# Fitting a nanobody to a DUF5678 domain-containing protein

A phenylalanine on a helix of the target, a DUF5678 domain-containing protein, offers its ring to both the framework and the CDR2 loop of the starting nanobody. All structures and effects described here come from a structural model and, though plausible, remain unverified by measurement.

Target sequence: MSKEEIVKKNLDLHAEFMRYAFEHPGVFDQIPKGATLVILPDDEPELYKENLKVVEAQKAKGLPVVIVRMQVPKPVVPSLEVVGA

Starting nanobody: QVQLVESGGGLVQPGGSLRLSCAASGFTFSPYTPDYMGWFRQAPGQGLEAVAAILSNDGSTYYADSVKGRFTISRDNSKNTLYLQMNSLRAEDTAVYYCAAFRIDLRNPYALEIYWGQGTLVTVSS

Modelled complex:
Amino acid sequence: MSKEEIVKKNLDLHAEFMRYAFEHPGVFDQIPKGATLVILPDDEPELYKENLKVVEAQKAKGLPVVIVRMQVPKPVVPSLEVVGA
Amino acid sequence: QVQLVESGGGLVQPGGSLRLSCAASGFTFSPYTPDYMGWFRQAPGQGLEAVAAILSNDGSTYYADSVKGRFTISRDNSKNTLYLQMNSLRAEDTAVYYCAAFRIDLRNPYALEIYWGQGTLVTVSS
């Protein structure tokens, strides 16, 4: 996975997390000031491994880290159903 | 060095208005990164509550249910400043208000960096 792909995918993940967090009060209560926030995408194994390295590096330094587990956002694809035919 | 400096807090009567400002330095708002900036508040003895946010790339805004219709988040890119217009203030809006920026450093794109201002006190009292 190229660095450009990592940047793009992580930006998309962080944007989606922030949308969720602002729609759900209280999520930020779990985030200590000064913590690094790392998203581990369950449906992107290669990105998961890259981001996990940051978690391990922060833990080794004794620095606070918050892990967010989520899936990569997918396009909304509507499903149509005709009734009464 | 990223810095966020809030201003505009003070004492106001119920039903009144205040406008908070958050001057950012050490970075500029970019349409190429989906960074968030937002306002958070903490009342005495309570946790931190997200109040409002604006996404830098498309200008999408989000509000806590408790402030919808009364508060408006906005930004002025020419001044690198985030605003919160607070109208119809209530006693329960009394809190320290913090500006925050949530950014990805392109040199370390694996993590989100969170920057906080020092806070500005808003007191809503008769």

Numbering is sequential along each chain. Changes always affect the nanobody, and target residues are identified as such. The starting design is the first running best.

## p.Phe102Ile and p.Ala111Asn

Q: How does CDR3 respond to isoleucine at 102 and asparagine at 111?

A: The pair is predicted to be damaging and is dropped. Phe102 ordinarily rests against target Met18 and Phe28, while Ala111 only grazes the target. Losing the ring may loosen that hydrophobic patch, but the candidate has no reliable pose to confirm this.

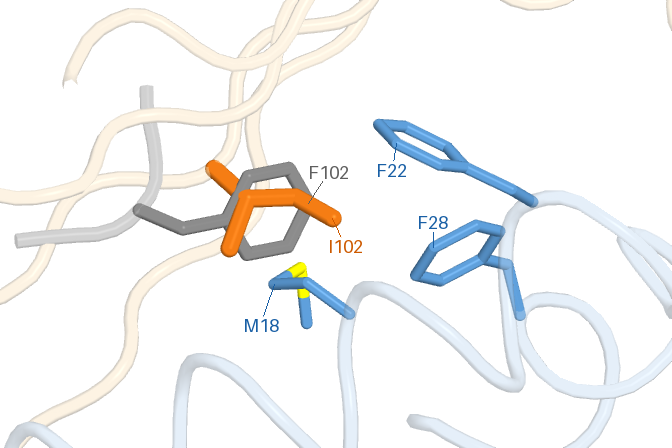
Close-up of p.Phe102Ile, with the old side chain gray, the new one orange, and target Met18, Phe22 and Phe28 blue. Only one of the repeated predictions is pictured each time, with dashes for its possible hydrogen bonds; only those that persist from model to model count as bonds in the text.

## p.Tyr36Ser and p.Ala111Asn

Q: What if the same asparagine comes with serine at 36 in CDR1?

A: This is predicted to be tolerated, without gain, so the running best stays. Serine gives up tyrosine's hydrogen bond to the target's Ala15 backbone and its packing against Ala15 and Met18. New contacts may compensate: Asn111 meets target Thr36, and Leu55 reaches target Arg19 and Phe22.

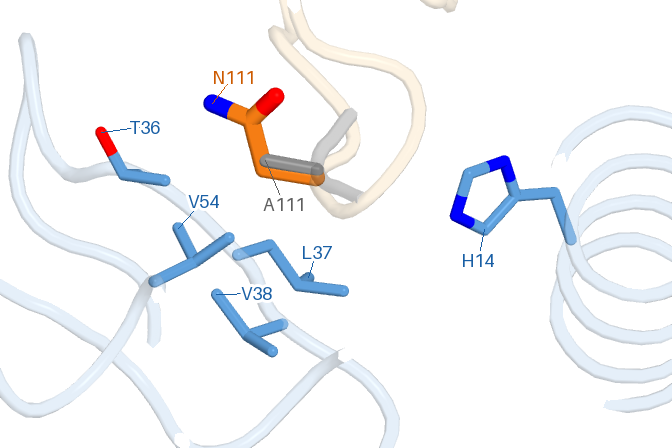
The p.Ala111Asn change beside target His14, Thr36, Leu37, Val38 and Val54.

## p.Tyr110Thr and p.Leu112His

Q: What follows from threonine at 110 and histidine at 112 in CDR3?

A: The predicted effect is damaging, and neither is kept. Tyr110 normally covers target Ile6, Glu50, Asn51 and Val54, while Leu112 lies against target His14 and Leu37. Polar histidine may suit the latter spot poorly, though the candidate's placement is too uncertain to tell.

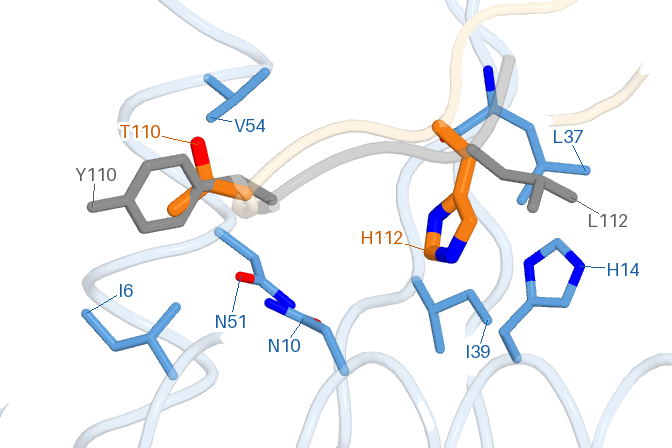
Changes p.Tyr110Thr and p.Leu112His among target Ile6, His14, Leu37, Asn51 and Val54.

## p.Tyr36Arg and p.Leu112Met

Q: How do arginine at 36 and methionine at 112 fare?

A: They are predicted to be advantageous, making this the running best. Met112 retains leucine's contacts, including the backbone hydrogen bond with target Leu37, and extends to target Phe17 and Met18. Its longer, flexible chain plausibly fills this hydrophobic space better. Arg36 loses the hydrogen bond to target Ala15 but adds packing against target Phe22. Either change could supply the benefit.

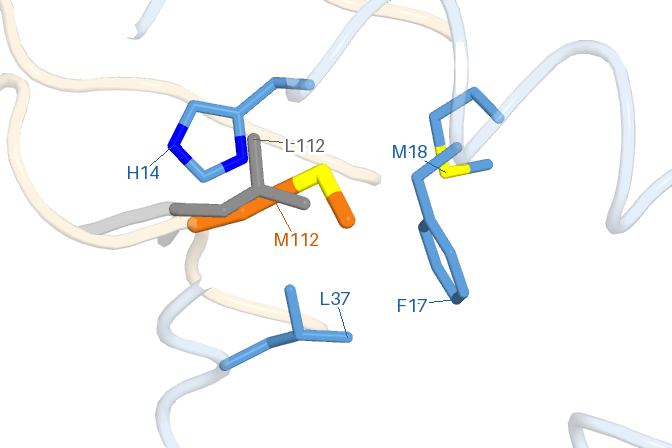
The p.Leu112Met change with target His14, Phe17, Met18 and Leu37.

## p.Phe102Leu and p.Tyr110His

Q: What happens with leucine at 102 and a smaller ring at 110?

A: The combination is predicted to be damaging and is set aside. His110 keeps tyrosine's partners, whereas Leu102 holds target Met18 but loses target Phe28. Met112 also parts from target Met18, suggesting that the loss centres on this patch.

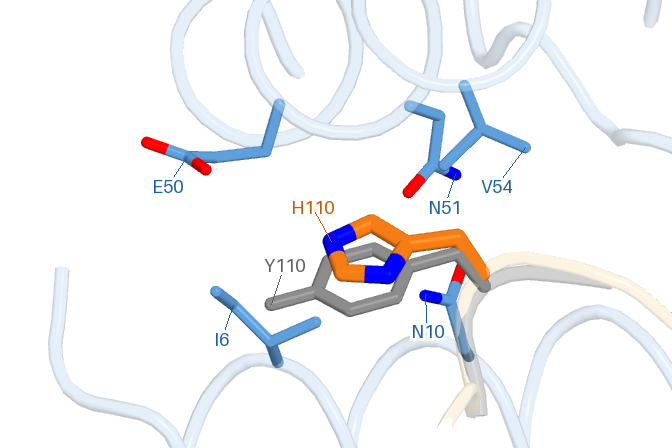
A view of p.Tyr110His with target Ile6, Asn10, Glu50, Asn51 and Val54.

## p.Phe102Ile and p.Pro109Leu

Q: How does isoleucine at 102 perform when leucine replaces the CDR3 proline?

A: The prediction is damaging, so the running best stands. Leu109 touches target Val7 just as proline does. Ile102 falls short of target Phe28, while Met112 loses target Met18 and Ile114 loses target Ile31. The phenylalanine ring may therefore support neighbouring contacts too.

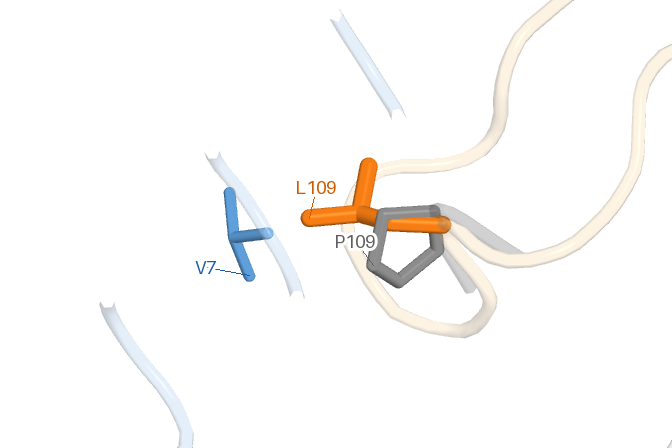
The p.Pro109Leu change next to target Val7.

## p.Tyr62Met and p.Tyr110Arg

Q: What comes of exchanging tyrosines for methionine in CDR2 and arginine in CDR3?

A: The exchange is predicted to be tolerated but is not adopted. Met62 loses a hydrogen bond to the target's Phe22 backbone while spreading onto target Met18 and Arg19. Arg110 preserves tyrosine's packing and forms a salt bridge with target Glu50, an attraction perhaps offset by the positive charge of target Lys53 nearby.

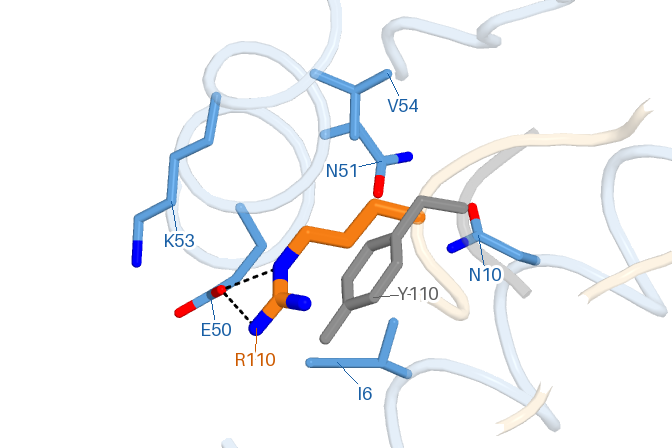
The p.Tyr110Arg change amid target Ile6, Glu50, Asn51, Lys53 and Val54.

## p.Arg36Ser and p.Ile104Arg

Q: What if arginine leaves position 36 and appears at 104 in CDR3?

A: The predicted result is neutral, leaving the running best in place. Ser36 gives up packing against target Ala15, Met18 and Phe22, and Arg104 keeps target Leu11 but loses target His14. CDR2 may make up the difference, as Leu55 meets target Arg19 and Asn57 meets target Ala15.

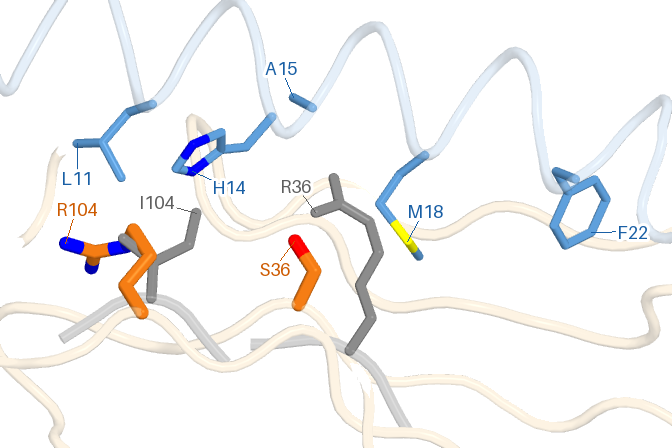
Changes p.Arg36Ser and p.Ile104Arg with target Leu11, His14, Ala15, Met18 and Phe22.

## p.Tyr62Lys and p.Phe102Arg

Q: How are positive charges at 62 and 102 received?

A: They are predicted to be severely damaging and are discarded. The original rings contact target Phe22 (from 62) and target Met18 and Phe28 (from 102). Burying charge against such nonpolar residues is usually costly, a plausible explanation although no dependable pose emerges.

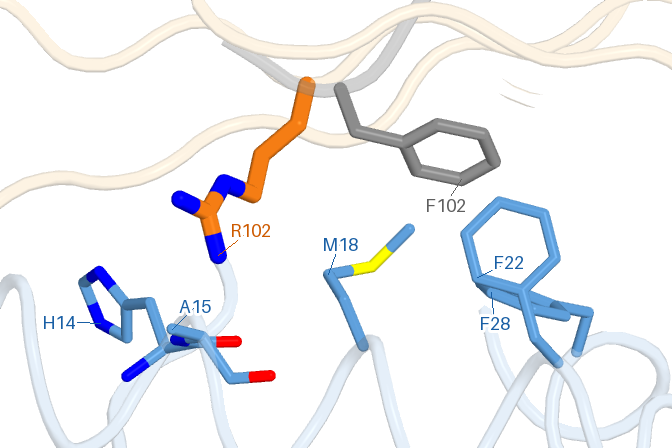
The p.Phe102Arg change near target Met18, Phe22 and Phe28.

## p.Ile104Arg and p.Ile114Leu

Q: What does arginine at 104 do alongside leucine at 114, late in CDR3?

A: This pairing is predicted to be very damaging and is not kept. Ile104 normally contacts target Leu11 and His14, and Ile114 contacts target Ile31 and Leu37. Because Arg104 is tolerated alongside Ser36, suspicion falls on the altered branching at 114. However, position 36 also differs here, and the new contacts cannot be established.

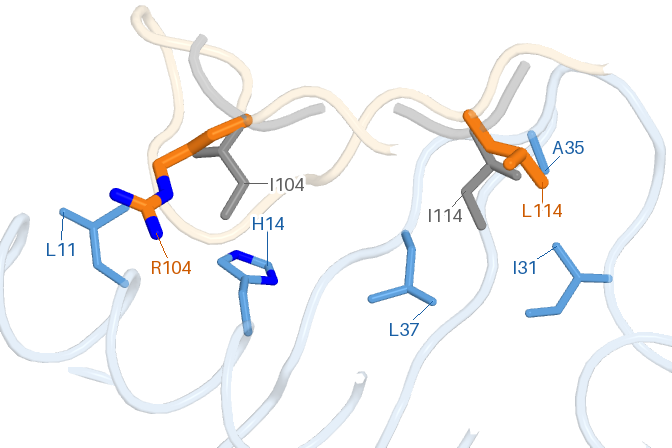
Changes p.Ile114Leu and p.Ile104Arg laid onto the earlier design's pose, with target Leu11, His14, Ile31, Ala35 and Leu37.

## p.Tyr110Val and p.Ala111Ser

Q: What is the effect of valine at 110 with serine beside it?

A: The candidate is predicted to be strongly advantageous and becomes the running best. Val110 trades target Ile6 and Glu50 for target Asn10 and Val38, keeps target Asn51 and Val54, and hydrogen-bonds through its backbone to target His14. A compact side chain may let the loop settle closer. Ser111, like alanine, only brushes the target, but its contribution cannot be separated.

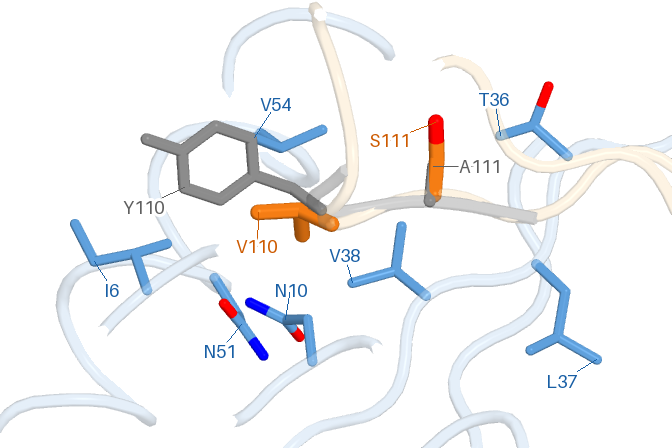
Changes p.Tyr110Val and p.Ala111Ser beside target Asn10, Thr36, Val38, Asn51 and Val54.

## p.Phe102His and p.Leu106Gly

Q: How does CDR3 take histidine at 102 and glycine at 106?

A: A severely damaging effect is predicted, and both are dropped. Histidine brings polarity to the position facing target Met18 and Phe28, while glycine removes the side chain touching target Leu11 and adds flexibility. Without a trustworthy pose, either explanation remains open.

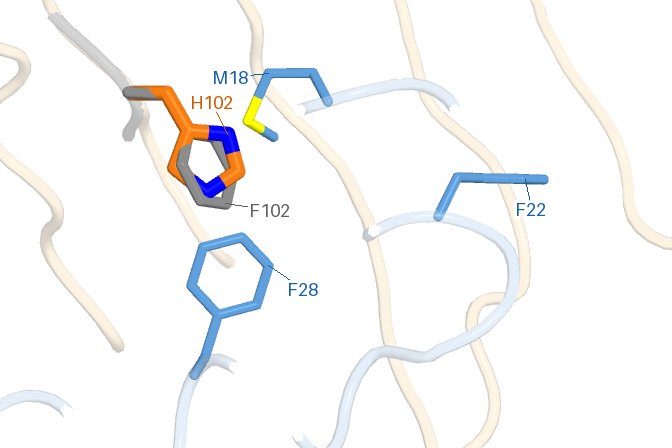
A view of p.Phe102His with target Met18, Phe22 and Phe28.

## p.Arg36Tyr and p.Phe102Met

Q: What happens when tyrosine returns to 36 and methionine takes 102?

A: Together they are predicted to be highly damaging, so the running best remains. Tyr36 keeps target Met18 but lacks arginine's contacts with target Ala15 and Phe22. Met102 still reaches target Met18 and Phe28, yet Phe40, Leu106 and Met112 all lose packing, suggesting a broadly poorer fit.

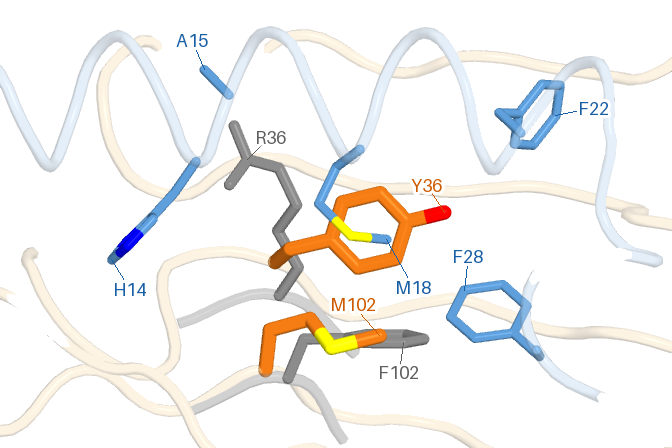
Changes p.Arg36Tyr and p.Phe102Met with target Ala15, Met18, Phe22 and Phe28.

## p.Pro34Asn and p.Val110Ile

Q: What results from asparagine at 34 in CDR1 and isoleucine at 110?

A: The pair is predicted to be advantageous and is carried forward. Asn34 lets go of target Leu11, which Pro109 now contacts. Ile110 retains the backbone hydrogen bond to target His14 and packing with target Asn51 and Val54, but loses target Asn10 and Val38. These contacts do not readily explain the gain.

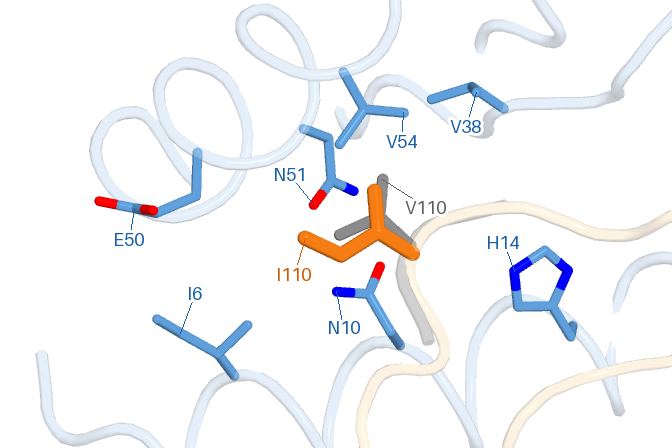
The p.Val110Ile change among target Asn10, His14, Val38, Asn51 and Val54.

## p.Arg36Met and p.Glu113Met

Q: What if methionines replace charged residues in CDR1 and CDR3?

A: The prediction is strongly damaging, and neither is retained. Met36 touches target Met18 as arginine does. Met113 lies along target Gly34, Ala35 and Thr36 but lacks glutamate's hydrogen bond to that threonine, a loss the added packing may not repay.

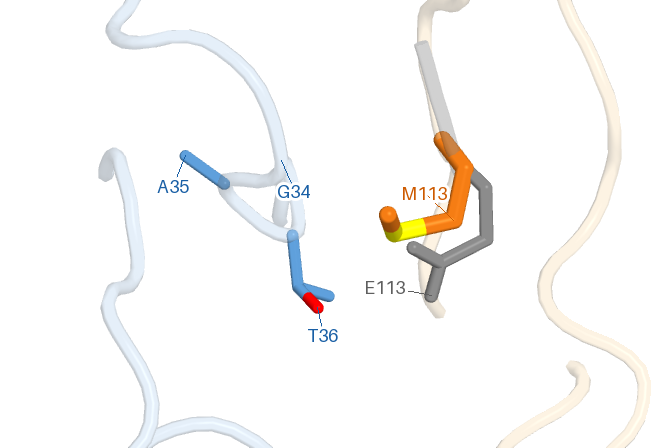
The p.Glu113Met change beside target Gly34, Ala35 and Thr36.

## p.Arg36Val and p.Ile110Tyr

Q: How does valine at 36 combine with the original tyrosine at 110?

A: Predicted to be very damaging, this candidate is set aside. Val36 keeps target Met18 and adds target Phe22. Tyr110 reaches target Ile6 and Glu50 again but forfeits target Asn51 and the backbone hydrogen bond to target His14. Pro109 loses its own bond to that histidine, so the bulky ring may be displacing the loop.

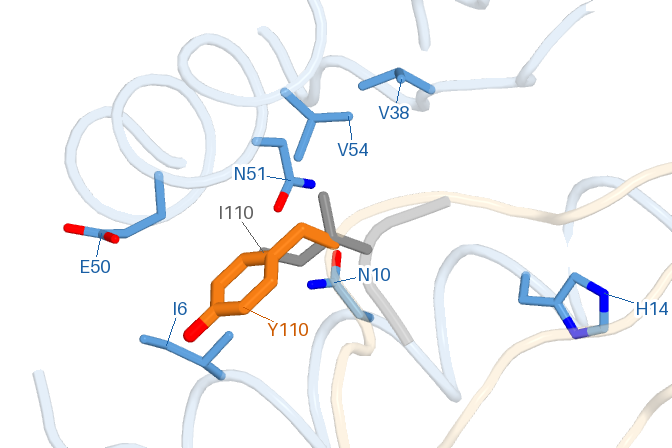
A view of p.Ile110Tyr with target Ile6, His14, Glu50, Asn51 and Val54.

## p.Phe102Val and p.Ile110Leu

Q: What do valine at 102 and leucine at 110 bring?

A: They are predicted to be severely damaging and are dropped. Val102 no longer reaches target Phe28. Leu110 retains only target Val54, losing target Asn51 and the hydrogen bond to target His14. Both replacements are hydrophobic, which points to size and shape as the difficulty.

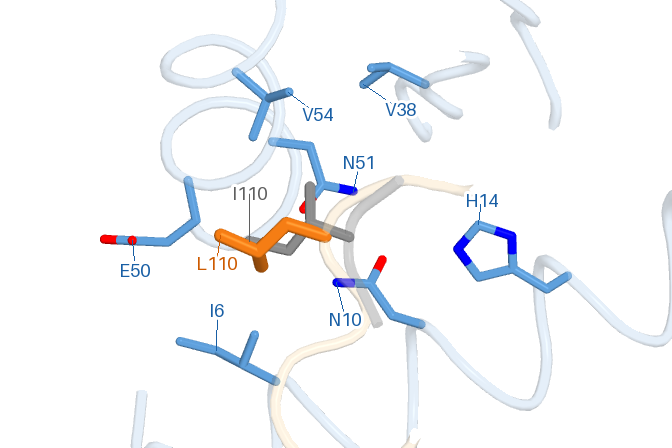
The p.Ile110Leu change near target His14, Val38, Asn51 and Val54.

## p.Arg36Lys and p.Tyr62Leu

Q: How do lysine at 36 and leucine at 62 compare with the running best?

A: The predicted effect is highly damaging, so neither advances. Lys36 adds target His14 and Ala15, and Leu62 still touches target Phe22. However, Phe40 and Leu55 both lose that ring. Its reduced coverage may matter, though gains elsewhere leave the explanation uncertain.

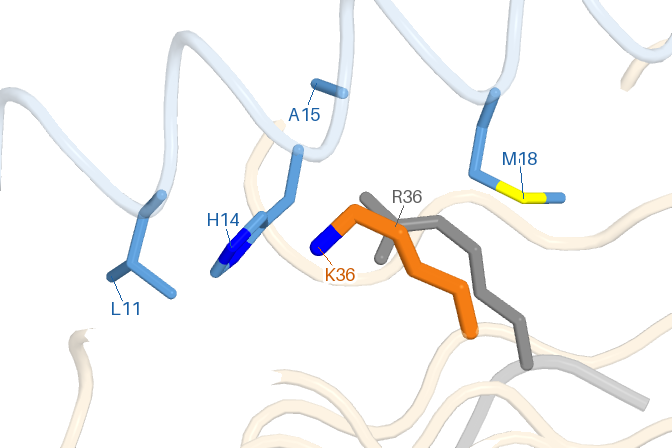
The p.Arg36Lys change with target Leu11, His14, Ala15 and Met18.

## p.Leu55Asp and p.Phe102Tyr

Q: What follows from aspartate at 55 in CDR2 and an added hydroxyl at 102?

A: The changes are predicted to be strongly damaging and are discarded. Asp55 loses leucine's contact with target Phe22. Tyr102 keeps target Met18 and Phe28, but Ile110's hydrogen bond to target His14 disappears. Either new polar group could unsettle this hydrophobic surface.

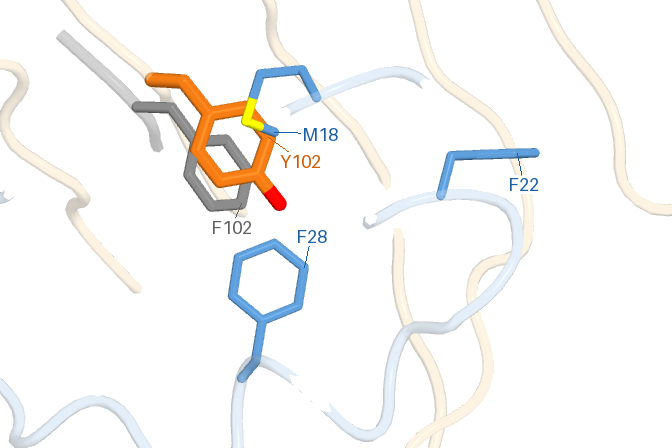
The p.Phe102Tyr change beside target Met18, Phe22 and Phe28.

## What this target wants from a binder

The overall best design carries p.Pro34Asn, p.Tyr36Arg, p.Tyr110Ile, p.Ala111Ser and p.Leu112Met, a set predicted to be strongly advantageous over the start.

Final nanobody: QVQLVESGGGLVQPGGSLRLSCAASGFTFSPYTNDRMGWFRQAPGQGLEAVAAILSNDGSTYYADSVKGRFTISRDNSKNTLYLQMNSLRAEDTAVYYCAAFRIDLRNPISMEIYWGQGTLVTVSS

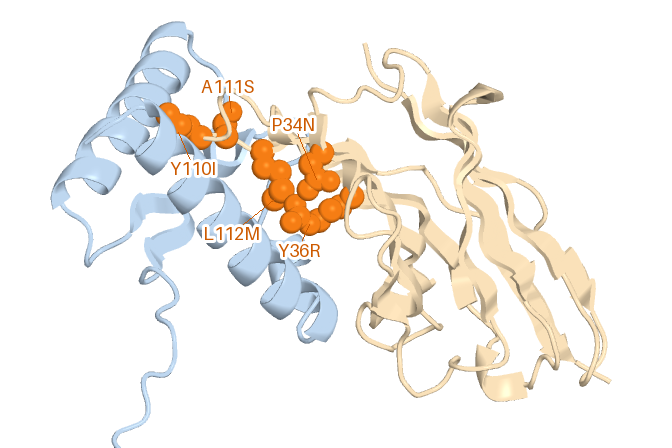
The final complex, with the target pale blue, the nanobody pale orange and side chains that differ from the start as orange spheres.

The predictions favor a largely hydrophobic cradle for target Phe22, built from nanobody Phe40, Ala50, Ala53, Leu55 and Tyr62. Next to it, they favor phenylalanine at 102 spanning target Met18 and Phe28. Every candidate replacing it fares worse, although each also carries another change.

Further along CDR3, they favor valine or isoleucine at 110, both nonpolar and branched near the backbone, with the loop hydrogen-bonded to target His14. The preferred design also places Met112 against target Phe17, Met18 and Leu37, hydrogen-bonds Glu113 to target Thr36, and rests Ile114 on target Ile31 and Leu37. Arginine is the favored choice at 36, though serine is tolerated in earlier backgrounds.

The predictions argue against polar or charged groups at 55 and 102, restoring a bulky ring at 110, and assuming that leucine can stand in for isoleucine at 110 or 114.